# Substitutions in an antibody Fv against a Flavobacterium DUF4296 protein

The starting design is an antibody Fv that sits across helices and loops of its target, a DUF4296 domain-containing protein from Flavobacterium.

Target: MKKALFVLAALMVLVSCKEDSTVKAPKKPIDRAVMIAIYYDLALLEASKYQMLSKTEYQKTTPKAFIFKKYKIDSVQFAQNNQFYAASIEDYKAMFQEVEKRLQTRSNQMDTLIKRKQEALKKKAKHKRNDKTESKAEALAQ

Starting design: VH: QVQLVQSGAEVKKPGASVKVSCKAFGYTFRDSYIHWVRQAPGQGLEWVGWIHPKYGATRYAQKFQGRVTMTRDTSISTAYMELSRLRSDDTAVYYCARAPPTSGWYLDSWGQGTMVTVSS VL: DIQMTQSPSSVSASVGDRVTIACQASQYIDYYLNWYQQRPGKAPQLLIYKADTLESGVPSRFSGSGSGTDFTLTINSLQPEDFATYYCQQSYSSPYTFGGGTKLEIK

This is the structural model for those sequences.
């Protein structure tokens, strides 16, 4: 959660330099709603990257590359669209406010799910049974 | 208070072009997208495209790509839609509409519409 | 292109009735759905945006709900001025397509 907010802040800093001077229209436009989805996915993935495999694999795999493949875009297309939307500071703020709202909603949903899982494990532990945690974990991950 | 005032009705022959104007009042013209939507007689609404007046960026529905050109003149707060190689099924009321700058792509103010009739 | 299917295509109702209009997207559009009212001979007017948010000045008898692909416009306590055609529009991905419309006739 805090890491996701840091990524959002970093994105805003990168594009808040000077407004409207020579910003060109994107060659391949990305719809505003889709840009918000991309920003959300980037923020969410960055926040969870501690759980990545090895240090070497982490450095070879970036959240941007994974997300760009998902949305079938490249870095040039994303950068041009990001510059376009960031040229209007009020629009850009509104887009990231929407991203923040989605992140908060997901955090609340995950907290609820974690509480339900912990309650289920307490009921299972009261049954005095060891083991059998793997199959339930796999079902929940789906 | 926001108002979009469109140019008057047009009668055209097949193969001609038409250019509809949309003059904006009551807000900062350059900050809000202008969408164009048409409605054939007795039919529903059909999205044509949008222009961002500040940048001149446009997006057109594929159906109109190659025949529609959207432009603007920010000095007089006016957007334009030009449709070329007209056919009888282009007969419709053409609306301009504003999408506000701080929100998504909903159309909160509409022009009165411009009837374009294409007949032999 | 995302197709928007409205139902019913027309409905007759009496003043005071509750009317529900459905709109279905051919693919996921999150909450990027808008509702417009068009009175005969007039330009459309925005009623609801982002699925459930009333535009300023719209009477509270109008409400919207839904997300994903299935959306609903509800008019509680129908009034004579609500005689109009209603359109949904998705604003998730261009072209920003409209539904076919629902004509509401007052008995």
């Amino acid at each position: 959660m805090k890491k996701a907010l840091f990524v959002l802040a970093a994105l805003m800093v990168l594009v808040s330099c000077k407004e409207d001077s020579t910003v060109k229209a994107p060659k391949k436009p990305i719809d505003r709603a889709v840009m918000i989805a991309i920003y959300y996915d980037l923020a969410l993935l960055e926040a969870s990257k501690y759980q990545m495999l090895s240090k070497t694999e982490y450095q070879k795999t970036t959240p941007k590359a994974f997300i760009f493949k998902k949305y079938k875009i490249d870095s040039v297309q994303f950068a041009q669209n990001n510059q376009f939307y960031a040229a209007s500071i009020e629009d850009y703020k509104a887009m990231f406010q929407e991203v923040e709202k989605r992140l908060q909603t997901r955090s609340n949903q995950m907290d609820t799910l974690i509480k339900r899982k912990q309650e289920a494990l307490k009921k299972k532990a009261k049954h005095k049974r060891n083991d059998k945690t793997e199959s339930k974990a796999e079902a929940l991950a789906q | 208070q926001v108002q979009l005032v469109q140019s008057g009705a047009e009668v055209k022959k097949p193969g001609a072009s038409v250019k509809v104007s949309c003059k904006a009042f009551g807000y900062t013209f350059r900050d809000s997208y202008i969408h164009w939507v048409r409605q054939a007689p007795g039919q529903g609404l059909e999205w044509v495209g949008w222009i961002h007046p500040k940048y001149g960026a446009t997006r057109y529905a594929q159906k109109f790509q190659g025949r529609v050109t959207m432009t603007r003149d920010t000095s007089i707060s006016t957007a334009y839609m030009e449709l070329s190689r007209l056919r009888s099924d282009d007969t419709a009321v053409y609306y301009c509409a504003r999408a506000p700058p701080t929100s998504g792509w909903y159309l909160d103010s509409w022009g009165q519409g411009t009837m374009v009739t294409v007949s032999s | 292109d995302i197709q928007m299917t409205q139902s019913p295509s027309s409905v007759s109702a009496s003043v005071g009735d509750r009317v529900t209009i459905a709109c279905q997207a051919s693919q996921y559009i999150d909450y990027y759905l808008n509702w417009y009212q068009q009175r005969p001979g007039k330009a459309p007017q925005l009623l609801i945006y982002k699925a459930d948010t009333l535009e300023s000045g719209v009477p509270s008898r109008f409400s919207g709900s839904g997300s994903g692909t299935d959306f609903t416009l509800t008019i509680n306590s129908l009034q004579p001025e609500d005689f109009a055609t209603y359109y949904c529009q998705q604003s998730y991905s261009s072209p920003y397509t409209f539904g076919g419309g629902t004509k509401l006739e007052i008995k």

Numbering is sequential along each chain. Binder residues carry VH or VL; all others belong to the target.

VH Y33, VH H52, VH Y55 and VH A57 gather around F84, while VH W105 lies against R32. VL S94 and VL Y96 hydrogen-bond to D31, VL Y92 rests on A33, and CDR-L1 makes polar contacts with E98 and R102.

However plausible they look, all structures and outcomes here are computed, not measured. Each variant is built from and compared with the best design so far, called the reference.

## VH A57→V, VL Y32→F and VL Y92→W

What do VH A57→V, VL Y32→F and VL Y92→W do together? The variant comes out ahead in the prediction and becomes the reference.

VL W92 extends the tyrosine's contact with A33 to V34 and A37. VL F32 gives up hydrogen bonds to E98 and R102 but keeps A33 and adds I36, while VH V57 stays on A25 and F84. Broader nonpolar coverage of the helix may explain the gain, though no single substitution can take the credit.

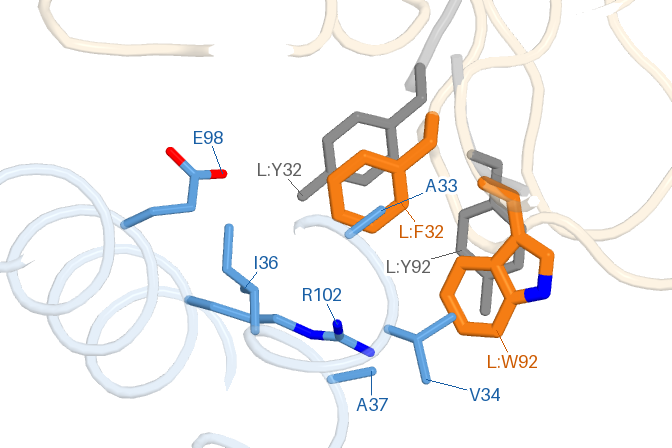
VL Y92→W and VL Y32→F near A33, V34, I36, A37, E98 and R102, with old side chains gray, new ones orange and target residues blue. Throughout, dashed lines are the polar contacts of just the one model drawn; the text follows the consensus of the predictions, so the two can differ.

## VL K50→V

How does VL K50→V fare? It brings a large predicted loss.

The CDR-L2 lysine lies against E98 and forms a salt bridge with it; with valine, the Fv cannot be placed reliably. That pairing apparently outweighs any repulsion from nearby K101.

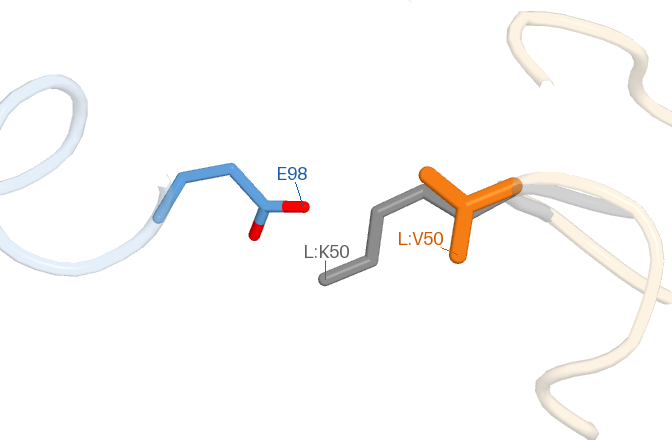
VL K50→V beside E98, with the variant laid onto the reference pose.

## VH Y55→F, VH G104→R and VL F32→N

What follows from VH Y55→F, VH G104→R and VL F32→N? The variant falls far behind in the prediction.

Its binding mode is unresolved, so only the old contacts offer clues. Phenylalanine lacks the hydroxyl that VH Y55 can offer the A87 backbone, arginine adds bulk and like charge near R32, and asparagine replaces a ring resting on A33. Any of these could contribute.

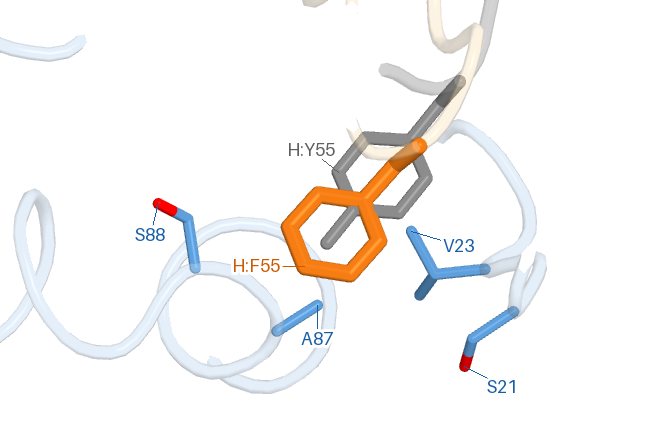
VH Y55→F with S21, V23, A87 and S88.

## VL Y96→A

What does VL Y96→A change? It is expected to reduce affinity sharply.

This CDR-L3 tyrosine both leans on D31 and hydrogen-bonds to it. Alanine has neither ring nor hydroxyl, and no convincing complex emerges, suggesting that the contact is an anchor.

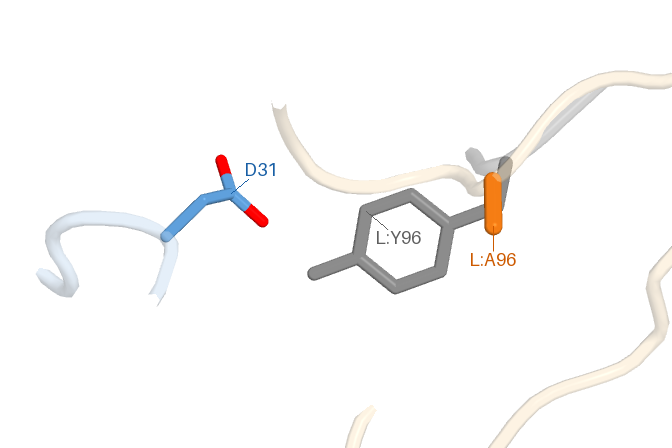
VL Y96→A beside D31, with the variant superimposed on the reference pose.

## VH A99→Y and VL S93→I

Where do VH A99→Y and VL S93→I lead? They give a predicted gain, and both enter the reference.

VH Y99 reaches R32, where alanine has no lasting contact. VL I93 grazes D31 as serine does, and also brushes V34. Elsewhere, VH Y55 gains a hydrogen bond to the S88 backbone. The larger side chains may fill spare room, but their shares cannot be separated.

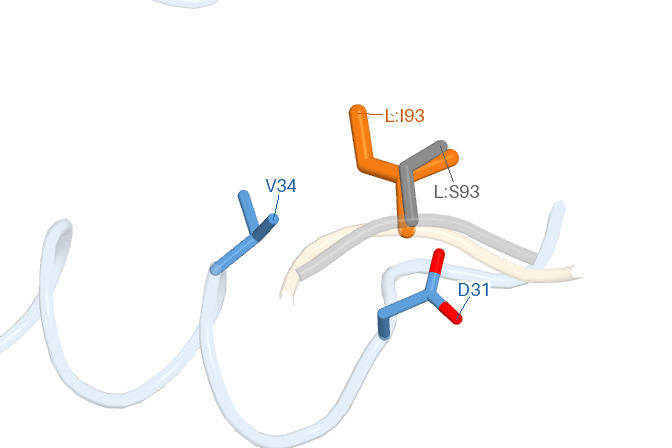
VL S93→I with D31 and V34.

## VH Y55→N and VL D30→E

How does the design respond to VH Y55→N with VL D30→E? It comes out behind in the prediction.

VL E30 preserves the salt bridge to R102. VH N55, however, only skims S21 and F84, whereas tyrosine covers V23 and A87 and hydrogen-bonds to the backbone of A87 and S88. Losing that reach is the likelier cause.

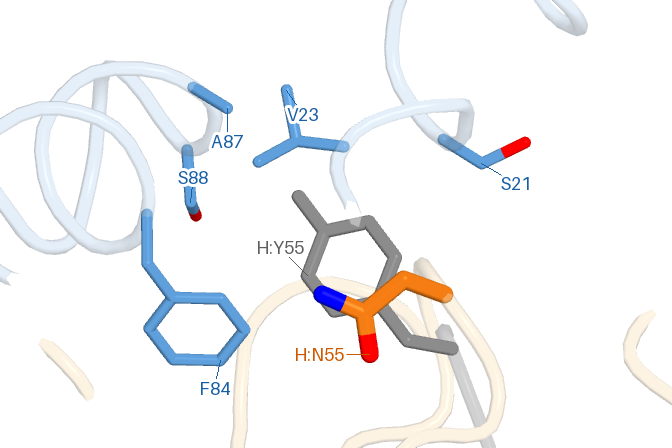
VH Y55→N among S21, V23, F84, A87 and S88.

## VL Y31→R and VL F32→I

What about VL Y31→R with VL F32→I? The pair is expected to reduce affinity.

VL I32 still meets A33, but VL R31 finds no stable partner, giving up tyrosine's hydrogen bond to E98 and its packing against E98 and R102. VL K50 also loses its packing on E98. Although arginine could pair with E98, neighbouring R102 may repel it.

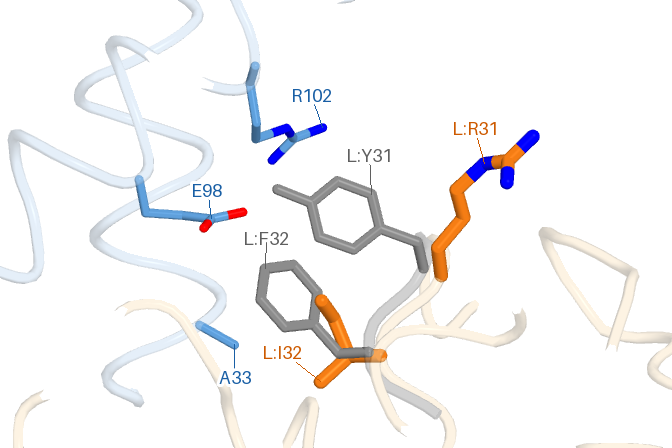
VL F32→I and VL Y31→R with A33, E98 and R102.

## VH Y33→L, VH V57→T and VL Y31→F

What comes of VH Y33→L, VH V57→T and VL Y31→F? The prediction is about level, and the reference stays.

The Fv adopts a different pose. VH L33 meets A25 instead of skimming F84, Y85 and D91. VH T57 leaves A25 and F84 to lie against K27 and hydrogen-bond to its backbone, and VL F31 moves from E98 and R102 to A94. New contacts may offset those lost.

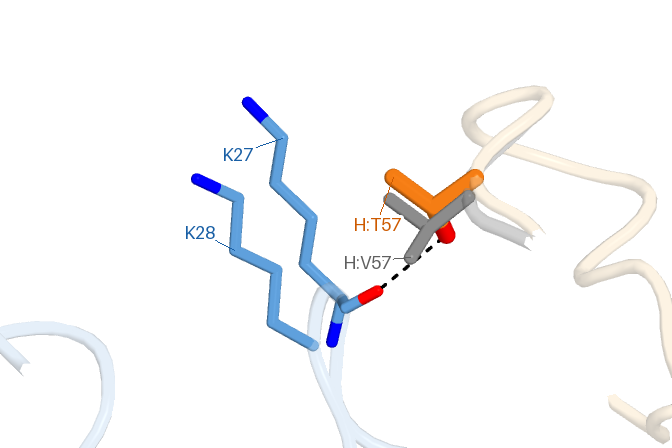
VH V57→T near K27 and K28, with the old binder laid onto the new pose.

## VL W92→Y and VL S94→R

How do VL W92→Y and VL S94→R compare with the reference? The predicted loss is large.

No dependable pose is found. In the reference, VL W92 spans A33, V34 and A37, and the backbone of VL S94 hydrogen-bonds to D31. A smaller ring may cover less helix, while a bulky arginine may displace that backbone.

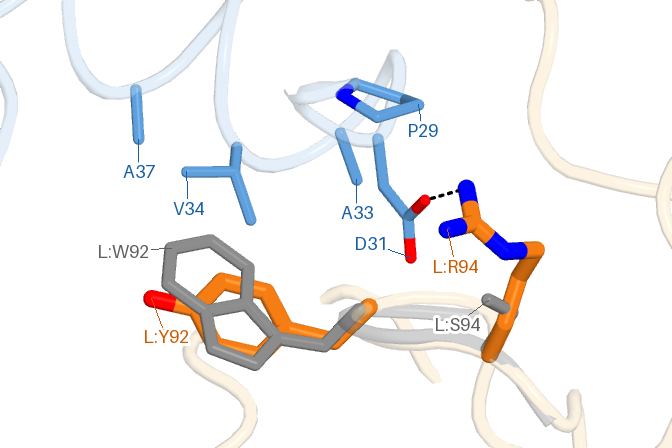
VL W92→Y and VL S94→R with P29, D31, A33, V34 and A37.

## VH R59→N

What is the effect of VH R59→N? Predicted binding is essentially unchanged, and the substitution is not kept.

Arginine rests on P29 and forms a salt bridge with D31; asparagine holds neither. The contacts alone do not explain why this costs so little.

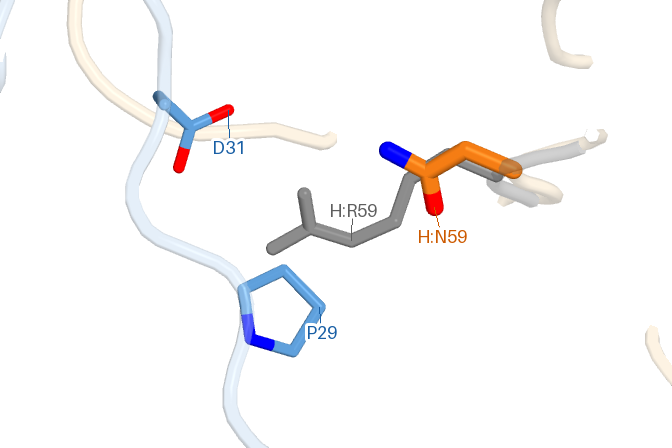
VH R59→N with P29 and D31.

## VL D30→K and VL W92→Q

What happens with VL D30→K and VL W92→Q? Affinity is expected to drop steeply.

The Fv's placement becomes uncertain. Lysine puts a positive charge where aspartate pairs with R102, and glutamine offers a polar group where tryptophan covers A33, V34 and A37. Both are plausible mismatches, but neither is tested alone.

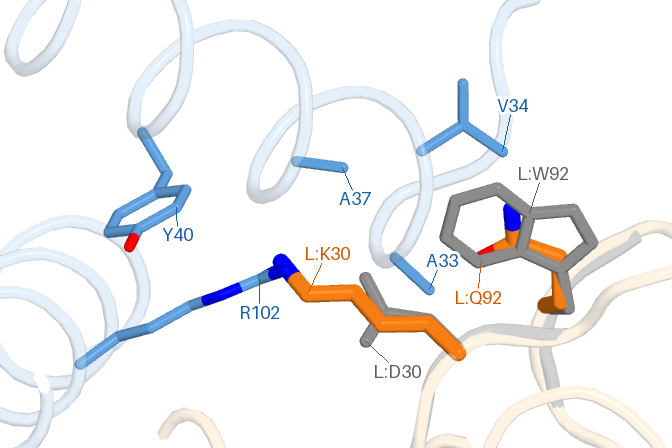
VL W92→Q and VL D30→K near A33, V34, A37, Y40 and R102, with the variant laid onto the reference pose.

## VH V57→G and VL W92→Y

Where do VH V57→G and VL W92→Y leave the design? It lands far behind in the prediction.

Glycine lets go of A25 and F84, and VL Y92 retains V34 but not A33 or A37. Thinning both nonpolar patches at once probably accounts for the loss.

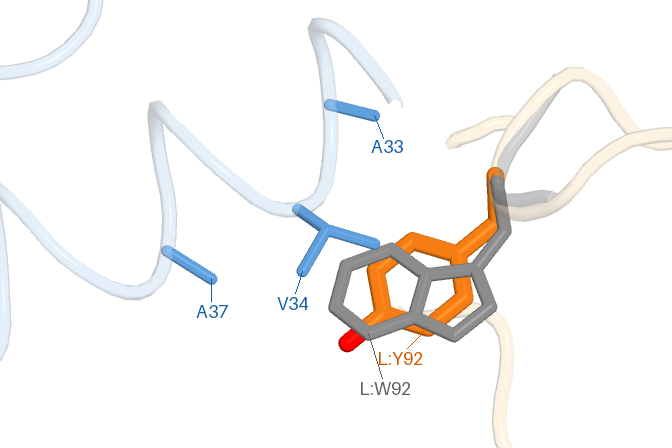
VL W92→Y with A33, V34 and A37.

## VH Y33→K

How does VH Y33→K turn out? The result is a predicted loss.

Tyrosine makes only glancing contact with F84, Y85 and D91, and lysine makes none that persists. VH H52 also loses its hydrogen bond to D91, so the ring may help by positioning its neighbour.

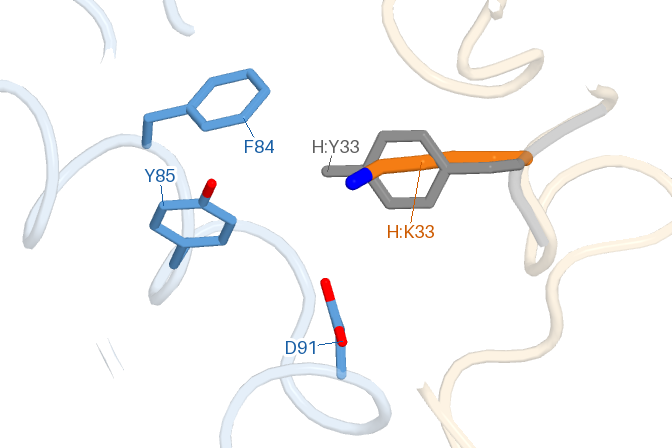
VH Y33→K with F84, Y85 and D91.

## VH Y106→G

What does VH Y106→G do? It is expected to enhance affinity, and this variant becomes the reference.

Neither residue stays in touch with the target, so contacts do not explain the gain. Glycine might let CDR-H3 settle differently, but that is conjecture.

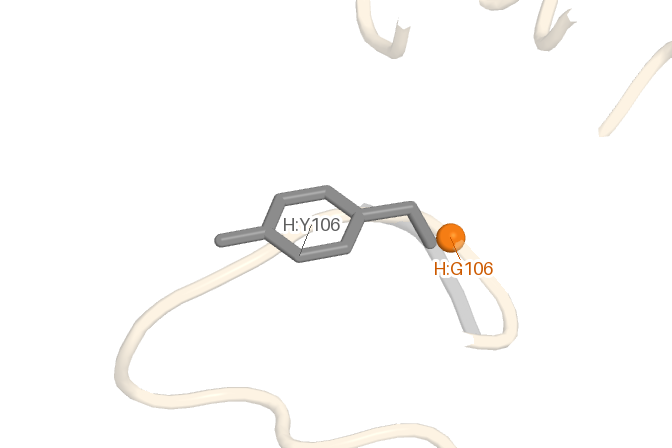
VH Y106→G, with no target residue close enough to draw.

## VH Y55→W, VL F32→V and VL W92→G

How do VH Y55→W, VL F32→V and VL W92→G fare together? They produce a large predicted loss.

VH W55 keeps V23 and A87 and adds F84, but loses the hydrogen bonds to the A87 and S88 backbone. VL V32 still meets A33. VL G92 merely brushes the helix that tryptophan covers, while VL I93 loses its packing on V34 and VH R59 on P29. Both the missing hydrogen bonds and the uncovered helix could matter.

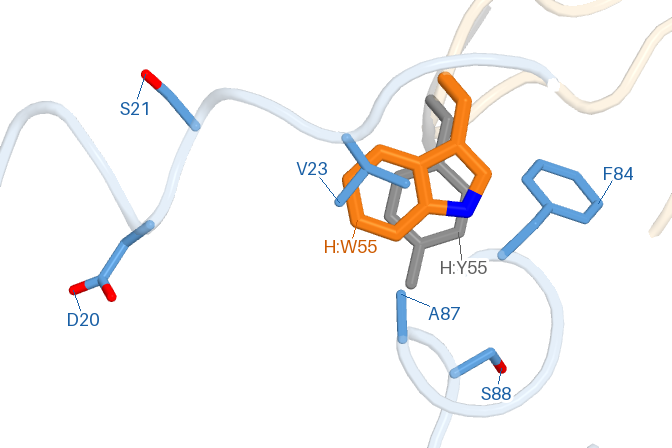
VH Y55→W with D20, S21, V23, F84, A87 and S88.

## VH G104→T

What follows from VH G104→T? The variant roughly ties in the prediction, so glycine stays.

Neither residue engages the target consistently, which suggests room for a small side chain but little for it to gain.

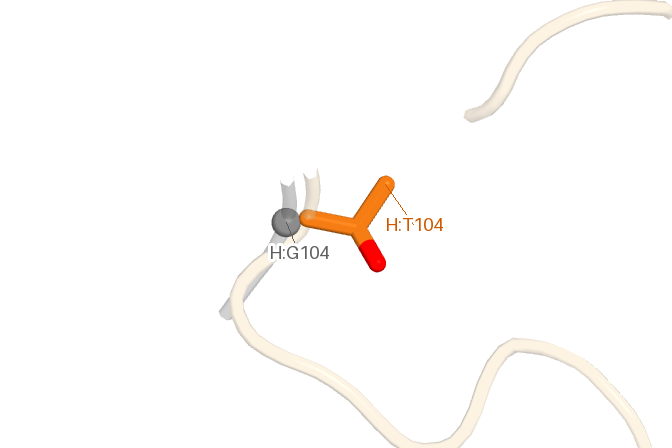
VH G104→T, with no target residue near enough to show.

## VL Y31→D and VL I93→L

What results from VL Y31→D with VL I93→L? This pair comes out behind in the prediction.

Leucine keeps isoleucine's contact with V34. VL D31 trades the hydrogen bond to E98 and packing on R102 for a salt bridge to R102, and VL K50 now lies near that same positive residue. The new charge pair may not repay what the tyrosine provides.

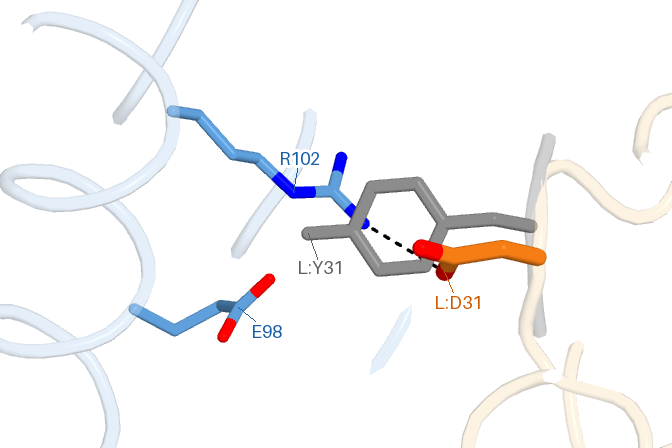
VL Y31→D with E98 and R102.

## The resulting design

The best design is the VH Y106→G variant, which also carries VH A57→V, VH A99→Y, VL Y32→F, VL Y92→W and VL S93→I. It comes out far ahead of the start in the prediction, with moderate confidence in its modelled interface.

Final design: VH: QVQLVQSGAEVKKPGASVKVSCKAFGYTFRDSYIHWVRQAPGQGLEWVGWIHPKYGVTRYAQKFQGRVTMTRDTSISTAYMELSRLRSDDTAVYYCARYPPTSGWGLDSWGQGTMVTVSS VL: DIQMTQSPSSVSASVGDRVTIACQASQYIDYFLNWYQQRPGKAPQLLIYKADTLESGVPSRFSGSGSGTDFTLTINSLQPEDFATYYCQQSWISPYTFGGGTKLEIK

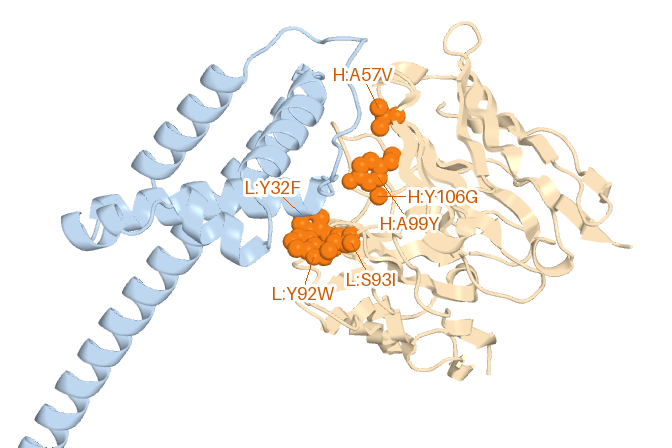
The whole final complex, with the target pale blue, the binder pale orange and side chains that differ from the start as orange spheres.

## What this target wants from a binder

The predictions favor broad nonpolar cover over A33, V34 and A37, supplied by VL W92 with VL F32 and VL I93 alongside. Every variant that replaces the tryptophan falls far behind, though always with other substitutions present.

Around that patch, they favor specific polar partners. Single substitutions support the positive charge of VL K50 at E98 and the ring and hydroxyl of VL Y96 at D31. Combined substitutions point less firmly to acidic VL D30 at R102, small VL S94 near D31, and tyrosines that both pack and hydrogen-bond: VL Y31 at E98 and R102, and VH Y55 at A87 and S88.

Elsewhere, the favored design has nonpolar VH V57 on A25 and F84, aromatic VH Y33 near VH H52, and glycine at VH position 106. VH W105 lies across R32, I36 and E98 but is untested, while VH R59→N and VH G104→T are tolerated.

The predictions argue against shrinking the nonpolar contacts, removing the partners of D31 and E98 at VL positions 96 and 50, or exchanging interface tyrosines for charged residues.